# Fitting an antibody to a mixed polar and hydrophobic surface

How does an antibody cover a surface where oily side chains lie among charged ones? Burying a ring is usually favorable, but stripping water from a nearby charge is costly unless a polar partner replaces it. A site of helices and loops on a DUF7086 domain-containing protein from Prunus posed this problem. All structures and binding outcomes here came from computational modelling, with none measured.

The target: MLKQRKPEYIEAPFPWAAPKRATVHSLEYLHSNRIGTISGLVQCQKCDESYEISYDLRQKFTEIASYISEHKSSMHDRAPTVWMNPALPDCKHCDQRNCMKPVISKKRSINWLFLFLGQMLGCCQTSELKYFCKHTKNHRTGAKDRVLHLTYLGIYKQLAPHWTP

The starting antibody Fv: VH: QVQLVQSGAEVKKPGSSVKVSCKASGGSSTFIFYSISWVRQAPGQGLEWMGGIAPFVGITNYAQKFQGRVTITADESTSTAYMELSSLRSEDTAVYYCARRTMNGNDVVWGQGTTVTVSS VL: DIQMTQSPSSVSTSVGDRVTITCRASQDIGNYRAWYQQKPGKAPKLLIYDETTLVSGVPSRFSGSGSGTDFTLTISTLQPEDFATYYCQQYKIYPRTFGGGTKVDIK

Folding the sequences together gives this model.
Amino acid sequence: MLKQRKPEYIEAPFPWAAPKRATVHSLEYLHSNRIGTISGLVQCQKCDESYEISYDLRQKFTEIASYISEHKSSMHDRAPTVWMNPALPDCKHCDQRNCMKPVISKKRSINWLFLFLGQMLGCCQTSELKYFCKHTKNHRTGAKDRVLHLTYLGIYKQLAPHWTP
Amino acid sequence: QVQLVQSGAEVKKPGSSVKVSCKASGGSSTFIFYSISWVRQAPGQGLEWMGGIAPFVGITNYAQKFQGRVTITADESTSTAYMELSSLRSEDTAVYYCARRTMNGNDVVWGQGTTVTVSS
Amino acid sequence: DIQMTQSPSSVSTSVGDRVTITCRASQDIGNYRAWYQQKPGKAPKLLIYDETTLVSGVPSRFSGSGSGTDFTLTISTLQPEDFATYYCQQYKIYPRTFGGGTKVDIK
């Protein structure tokens, strides 16, 4: 039985994004293409200064992998508080704490890997998280904590598809 | 494509330790992105999963039976994983295998096996 | 831990026969299950993964079926090269666990 399917190719919004909705390249792809630093735009909620910050891919991925390995069974398919209420960077210009919010663009251009590595996916609206779940064939109904949990694990699986912690 | 080559057979006394190596070679895959599992098989017995490692992050998982006696490590620079089993007993006499998935994840590659014999 | 109960432990059979091996998981493992074949003195060989998917090069006489906790490996028309020991495995959670094995021998 064959269904008619339209290709879902889009222009990749970042070098680490695949040309497919809500999809990031695997760790192996990123490594072989010499992409080890992931960047994104943040804006201070107090002084409105914007600048780019960067994450080391291996270091930040390792932090999240360790957290999931330790806590996955206790999550019961719902995002923990630290994911729901992200710690934000401090502003380097006005020294306000916990104020550098990621700049989140339209759904097709969301910087998923940057938000994941910074543990800032919780800054997304529920509708943005449901967009991710829709285009990665995950369960799309439920409260924000459920879809946020699915989004974290979905990106994790995209990065490490052959590797199940 | 990728091959897993293990260290040679070992004869050990009870109470000692053994460290088996598993070197990945061949193919175009990058060692650190693939989990390596260790499975043993005593003579005439079934397959027994011991543990595994995800080298990119250094996370290990062990079967409860071996917790405290087994240590699994990986060396990225040599593309080699290691399994060390301490406080050996005669019941540890077995063939020890390493295994990982292929690059596309559609198959599993096994090492040739390492026979460890524990006898007084 | 998820226990994998495999039956029968052995079967005596003839070339051309249909062979069915069953495995039961102590809890729902979804499609995170595999079947391995092992011949004496050799490492195991993956036959089927993700419930029903045949590894490339595995003959179509091998098939997997079932759901949730109960699943089977079927060899529709046994060939001489199929005399071996077969193991099921779950990989939904850690630790990974194998069934006890089924030895398929000549009658």
């Amino acid at each position: 039985m064959l269904k008619q399917r339209k290709p879902e190719y889009i222009e990749a919004p970042f070098p680490w994004a695949a040309p497919k909705r809500a999809t990031v390249h695997s760790l192996e792809y990123l490594h072989s293409n010499r992409i080890g630093t992931i960047s994104g735009l943040v804006q201070c909620q107090k002084c409105d200064e914007s600048y780019e910050i960067s994450y080391d891919l291996r270091q930040k991925f390792t932090e999240i992998a360790s957290y999931i390995s330790e806590h996955k069974s206790s999550m019961h398919d719902r995002a923990p508080t630290v994911w729901m209420n992200p710690a934000l960077p401090d502003c380097k210009h006005c020294d306000q704490r916990n104020c550098m919010k990621p700049v989140i663009s339209k759904k097709r251009s969301i910087n998923w890997l940057f938000l994941f590595l910074g543990q800032m996916l919780g800054c997304c609206q529920t509708s943005e998280l449901k967009y991710f779940c829709k285009h990665t064939k995950n369960h799309r109904t439920g409260a924000k904590d459920r879809v946020l949990h699915l989004t974290y694990l979905g990106i994790y699986k995209q990065l490490a598809p052959h590797w199940t912690p | 494509q990728v091959q897993l080559v293990q260290s040679g057979a070992e004869v050990k006394k009870p109470g000692s330790s053994v460290k088996v190596s598993c070197k990945a070679s061949g193919g175009s895959s990058t060692f650190i992105f693939y989990s390596i599992s260790w499975v043993r098989q005593a003579p005439g017995q079934g397959l027994e999963w011991m543990g595994g490692i995800a080298p990119f992050v250094g996370i290990t998982n062990y079967a409860q039976k071996f917790q405290g006696r087994v240590t699994i490590t990986a060396d990225e620079s040599t593309s080699t994983a290691y399994m060390e089993l301490s406080s050996l007993r005669s019941e540890d006499t077995a063939v020890y295998y390493c295994a990982r998935r292929t690059m596309n994840g559609n198959d599993v590659v096994w090492g040739q096996g390492t026979t460890v014999t524990v006898s007084s | 831990d998820i226990q994998m109960t495999q039956s029968p432990s052995s079967v005596s059979t003839s070339v051309g026969d249909r062979v069915t091996i069953t495995c039961r998981a102590s809890q729902d493992i979804g499609n995170y299950r595999a079947w391995y074949q092992q011949k004496p003195g050799k490492a195991p060989k993956l036959l089927i993964y993700d419930e029903t998917t045949l590894v490339s090069g595995v003959p179509s006489r091998f098939s997997g079926s079932g759901s949730g906790t109960d699943f089977t490996l079927t060899i529709s028309t046994l060939q001489p090269e199929d005399f071996a020991t077969y193991y099921c495995q779950q990989y939904k959670i850690y630790p990974r666990t194998f069934g006890g094995g089924t030895k398929v021998d000549i009658k």

Numbering ran sequentially along each chain. Antibody residues carry VH or VL, and all others belong to the target. Each round began from the working design, the best so far.

## Round 1: VH S29H and A54V

Combining VH S29H and A54V weakened predicted binding. VH Ser29 had grazed Glu28, whereas histidine found no lasting partner. Valine, like alanine, lay against Trp163, but neighbors suffered: the VH Thr30 backbone lost its hydrogen bond to Glu28, VH Tyr34 its packing on Glu28, and VH Val57 its packing on Ala65. Either larger side chain might have shifted the loops.

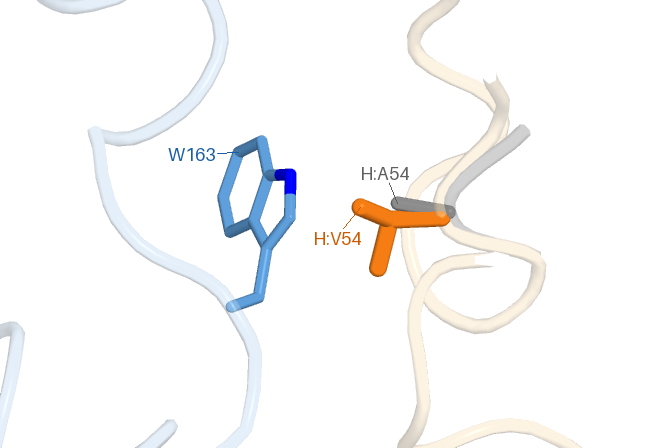
VH A54V beside Trp163, with the old side chain gray, the new one orange and the target blue. Here and below, any dashes link polar atoms that lie close in one sampled model; the text counts only contacts that most of the models share.

## Round 2: VH S29D

With VH S29D, predicted binding was about the same. Aspartate brushed Glu28 as serine had, perhaps too lightly for the like charges to matter. Serine stayed.

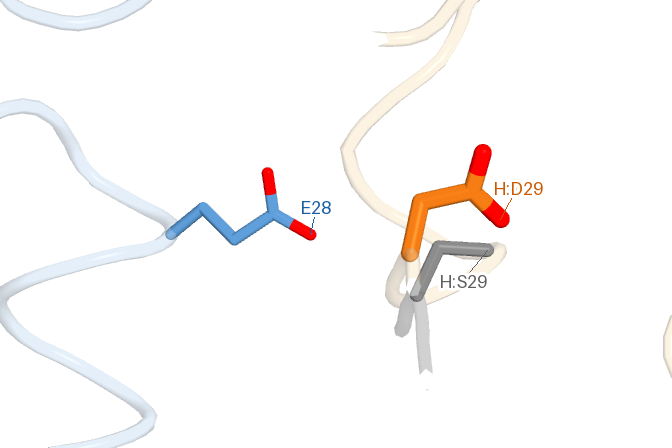
VH S29D beside the target's Glu28.

## Round 3: VH Y34F

VH Y34F gave a poorer predicted binder. Tyrosine had packed against Glu28 and His162 and hydrogen-bonded to Glu28. Phenylalanine kept only the His162 contact, suggesting that the hydroxyl had helped engage the acidic side chain.

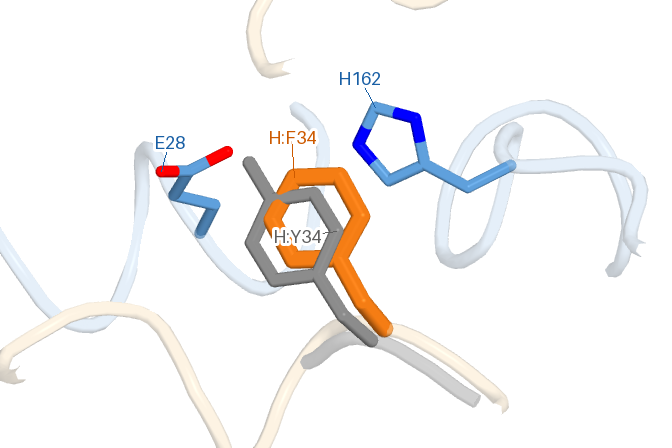
VH Y34F with the target's Glu28 and His162.

## Round 4: VH F56R

After VH F56R, the antibody was far less likely to bind, by the model. Phenylalanine had nestled among Leu27, Arg58, Phe61 and Trp163, its backbone hydrogen-bonded to Arg58. The variant could not be placed reliably. A positive charge probably suited neither the hydrophobic patch nor the neighboring arginine.

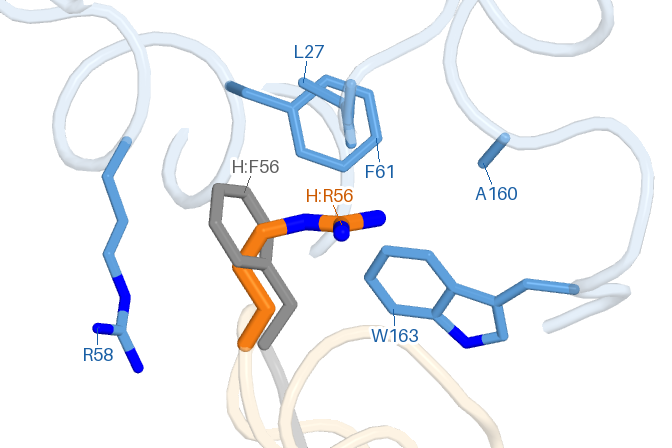
VH F56R laid onto the earlier pose, with Leu27, Arg58, Phe61 and Trp163.

## Round 5: VH V57F

VH V57F made predicted binding much weaker. Valine had fitted against Phe61, Thr62, Ala65 and Trp163, while phenylalanine yielded no trustworthy arrangement of the complex. Since both are hydrophobic, bulk was the likelier problem.

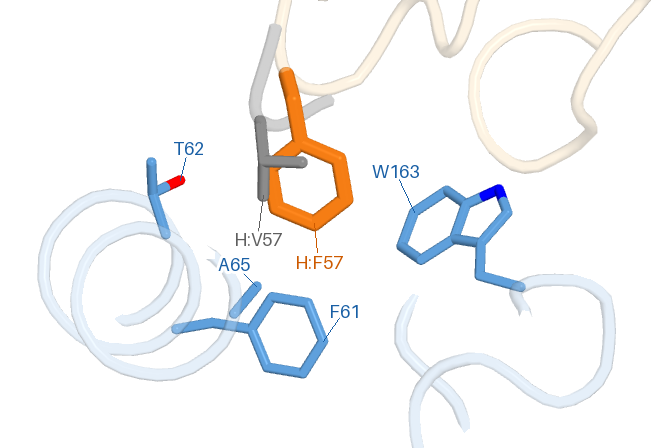
VH V57F with Phe61, Thr62, Ala65 and Trp163.

## Round 6: VH F56Y

VH F56Y produced a better predicted binder, which became the working design. Tyrosine preserved the packing against Leu27, Arg58, Phe61 and Trp163 and the backbone hydrogen bond to Arg58, although VL Arg96 lost its bond to the Thr164 backbone. A ring with a polar tip may have suited this partly charged patch, but no new contact explained the gain.

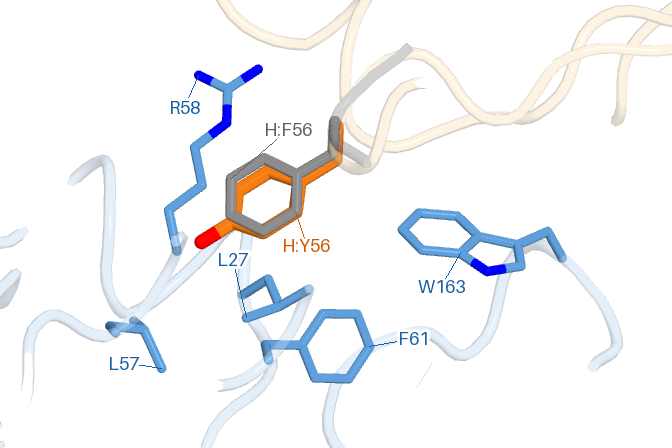
VH F56Y among Leu27, Leu57, Arg58, Phe61 and Trp163.

## Round 7: VH Y34K and VL Y94M

Pairing VH Y34K with VL Y94M gave a far poorer predicted binder. Lysine traded tyrosine's packing on His162 for a salt bridge with Glu28. Methionine lost the faint contact VL Tyr94 had made with Thr164 and Pro165, while VH Ser37 gained packing on Pro165. The salt bridge apparently could not offset removing both rings, though neither substitution could be blamed alone.

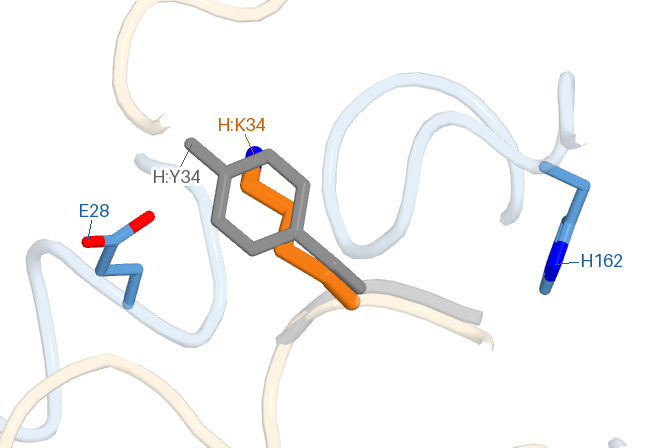
VH Y34K with the target's Glu28 and His162.

## Round 8: VH Y34N and M103G

Predicted binding was weaker with VH Y34N and M103G. Asparagine gave up the His162 packing and merely skimmed Trp163. Glycine's backbone hydrogen-bonded to His162, where VH Met103 had lacked a stable contact, and VH Ser29 bonded to Glu28. These polar gains may have been outweighed by the missing ring or by glycine's flexibility.

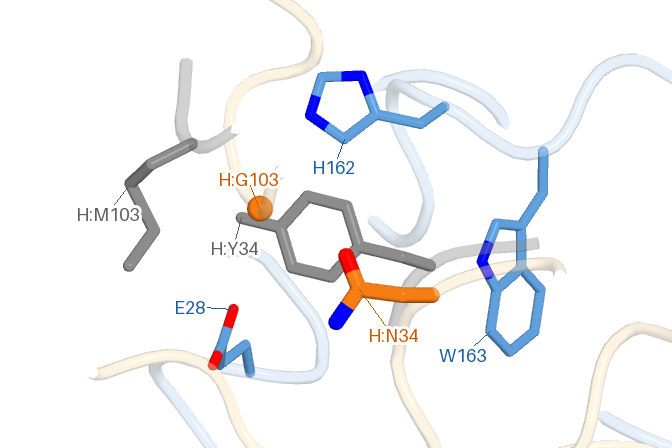
VH Y34N and M103G with Glu28, His162 and Trp163.

## Round 9: VH N106P

VH N106P left the antibody much less likely to bind, by the model. Neither residue held a steady target contact, yet VH Ala54 lost its packing on Trp163, and VL Arg96 a hydrogen bond to Thr164. Proline restricts the backbone, so it may have reshaped CDR-H3 and disturbed the interface indirectly.

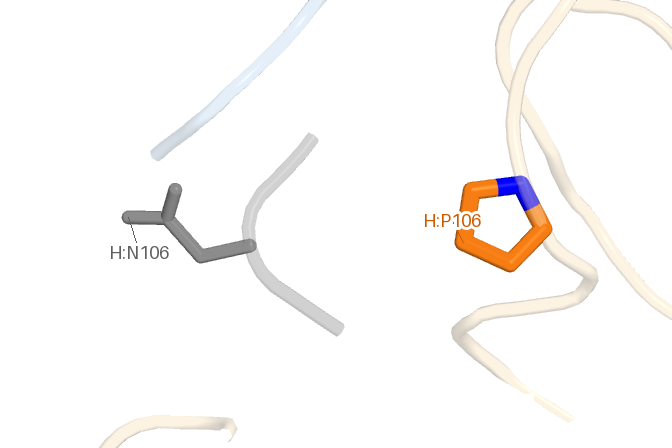
VH N106P, with the old binder laid onto the new pose.

## Round 10: VH Y34N and M103V

Together, VH Y34N and M103V made a poorer predicted binder. Valine gained a backbone hydrogen bond to His162, but asparagine replaced none of tyrosine's packing there, and VH Ala54 came away from Trp163. Sharing Y34N with round 8 cast suspicion on that substitution without isolating it.

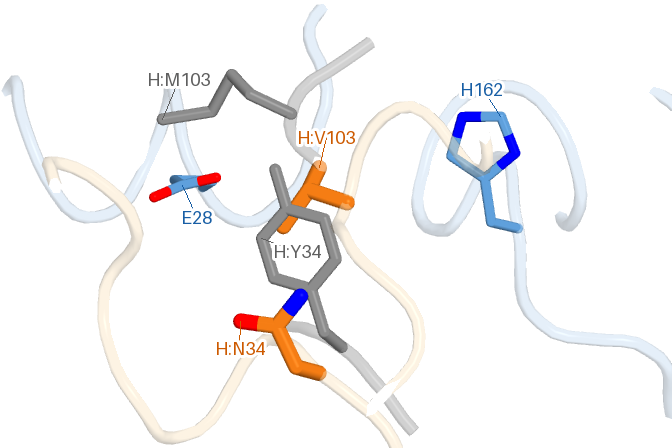
VH Y34N and M103V with Glu28 and His162.

## Round 11: VH Y56S

Predicted binding became far weaker with VH Y56S. Tyrosine had spanned Leu27, Arg58, Phe61 and Trp163, whereas the serine variant had no dependable placement. A hydroxyl without the ring probably offered too little surface to cover this patch.

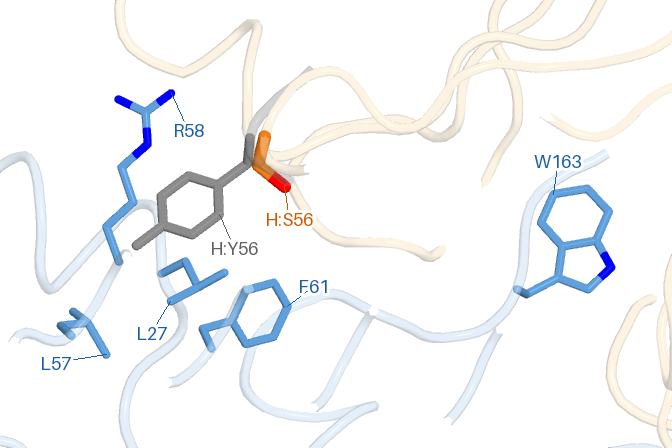
VH Y56S with Leu27, Leu57, Arg58, Phe61 and Trp163.

## Round 12: VH Y56W and VL K92E

The design carrying VH Y56W and VL K92E was a much poorer predicted binder. Tryptophan kept most of tyrosine's contacts but exchanged Trp163 for Leu57. Glutamate, like VL Lys92, only grazed the target's Lys72. VH Ser37 gained a hydrogen bond to the Pro165 backbone, while VL Arg96 lost its bond to Thr164. The larger ring may have shifted the fit, but the charge reversal could also have contributed.

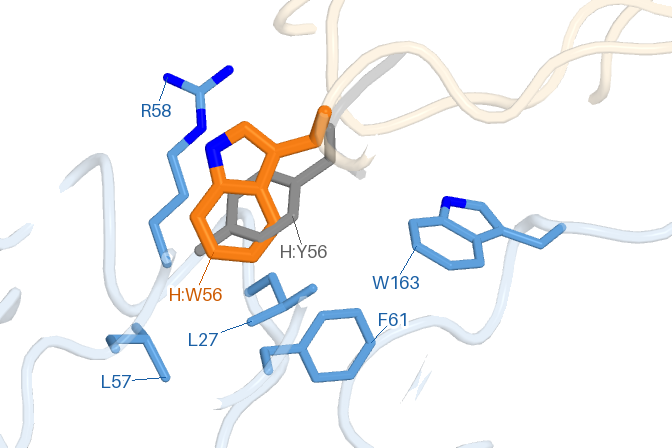
VH Y56W with Leu27, Leu57, Arg58, Phe61 and Trp163.

## Round 13: VH P55I

VH P55I strengthened predicted binding and joined VH F56Y in the working design. Proline had scarcely reached Arg58, whereas isoleucine's backbone hydrogen-bonded to it. VH Ser29 bonded to Glu28 and VH Met103 settled against Leu27 and Ala160, although VH Tyr34 left His162. Releasing proline's constraint plausibly let the loops seat differently.

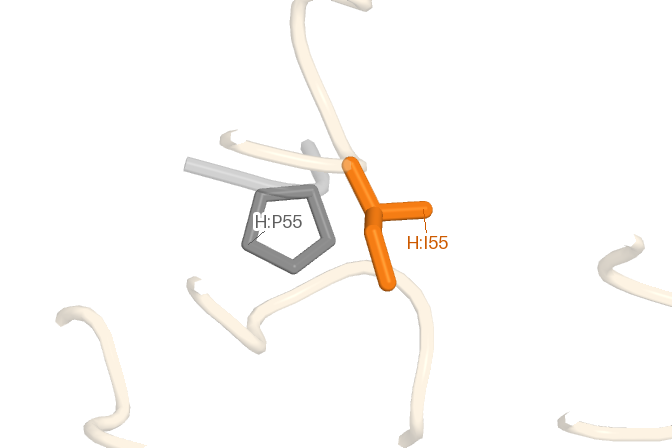
A close-up of VH P55I.

## Round 14: VH A54N and V57T

With VH A54N and V57T, the antibody was more likely to bind, by the model, and both were carried forward. Asparagine retained alanine's contact with Trp163. Threonine, shaped like valine but more polar, kept Phe61 and Thr62 while releasing Ala65 and Trp163. VH Phe33 now reached Trp163, and VH Met103 added Glu28 and Pro161, although VL Tyr32 lost its packing on Thr164. The benefit may have come from this redistribution, and the credit belonged to the pair.

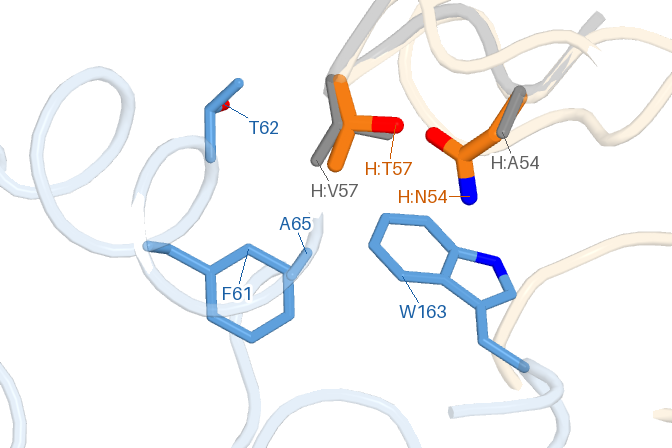
VH A54N and V57T with Phe61, Thr62, Ala65 and Trp163.

## Round 15: VH F33Y

VH F33Y weakened predicted binding. The ring stayed against Glu28 and His31 but lost Leu27 and Trp163. VH Tyr56 gained packing and a hydrogen bond with His31, while VH Ile32 lost its His31 contact and the backbones of VH Met103 and VH Gly105 lost their bonds to His162. The added hydroxyl seemingly fitted poorly among this ring's hydrophobic partners.

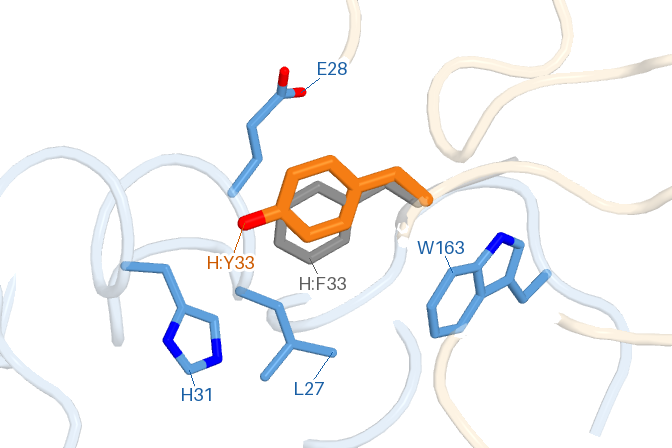
VH F33Y with Leu27, Glu28, His31 and Trp163.

## Round 16: VH I32V and F33M

VH I32V with F33M yielded a poorer predicted binder. Isoleucine had rested on His31, but the shorter valine only brushed His31 and Arg58. Methionine kept phenylalanine's contacts with Leu27 and His31 but lost Glu28 and Trp163. VH Ser29 lost its bond to Glu28 and VH Asn106 its packing on His162, while Thr164 exchanged VL Tyr94 for VL Tyr32 and the VL Lys92 backbone. Either substitution could have thinned the packing of CDR-H1.

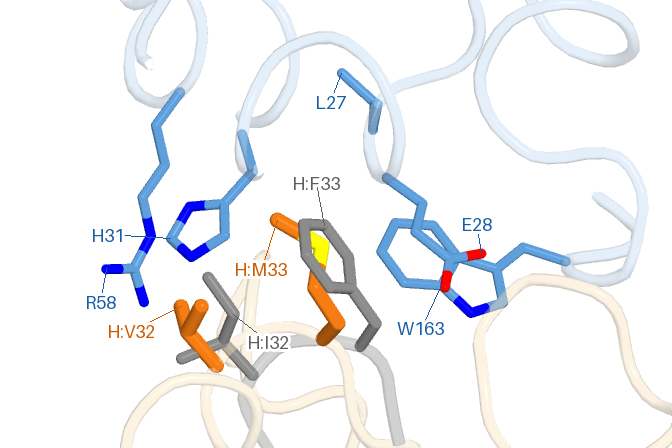
VH I32V and F33M with Leu27, Glu28, His31, Arg58 and Trp163.

## The design with VH A54N, P55I, F56Y and V57T

The best design overall carried these four adjacent CDR-H2 substitutions. It was a far better predicted binder than the start, with a confidently modelled interface.

Its sequence: VH: QVQLVQSGAEVKKPGSSVKVSCKASGGSSTFIFYSISWVRQAPGQGLEWMGGINIYTGITNYAQKFQGRVTITADESTSTAYMELSSLRSEDTAVYYCARRTMNGNDVVWGQGTTVTVSS VL: DIQMTQSPSSVSTSVGDRVTITCRASQDIGNYRAWYQQKPGKAPKLLIYDETTLVSGVPSRFSGSGSGTDFTLTISTLQPEDFATYYCQQYKIYPRTFGGGTKVDIK

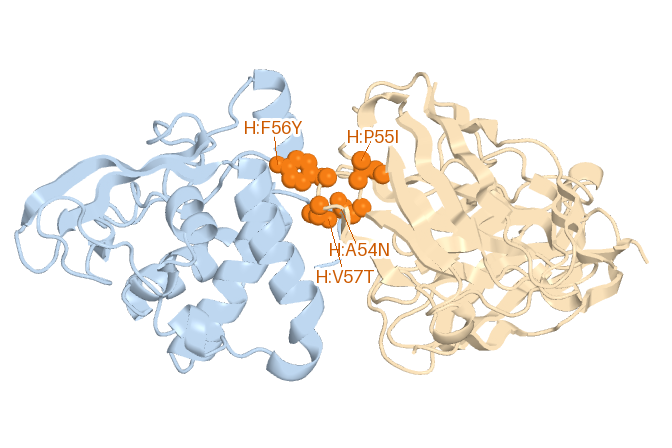
The whole final complex, with the target pale blue, the binder pale orange and the changed side chains as orange spheres.

## What this target wanted from a binder

The predictions favored aromatic rings over Leu27 and Trp163: VH Tyr56, which also covered Arg58 and Phe61, and VH Phe33, which met His31 alongside VH Ile32. Around VH Tyr56, they preferred VH Ile55 to proline and favored the compact polar pair VH Asn54 and VH Thr57. VH Ile59 extended the modelled packing to Ala65 and Ser66, and VH Met103 to Ala160 and Pro161.

Polar partners completed the predicted interface. Glu28 hydrogen-bonded with VH Ser29 and VH Asn104, Arg58 with the CDR-H2 backbone, His162 with the CDR-H3 backbone, and Thr164 with VL Arg96. Arg58 also formed a salt bridge with VH Glu76.

The predictions argued against arginine or serine at VH 56, a bulky ring at VH 57, a ring hydroxyl at VH 33 and proline at VH 106. They also favored keeping VH Tyr34, although its contacts had faded by the end, since every design that replaced it fared worse.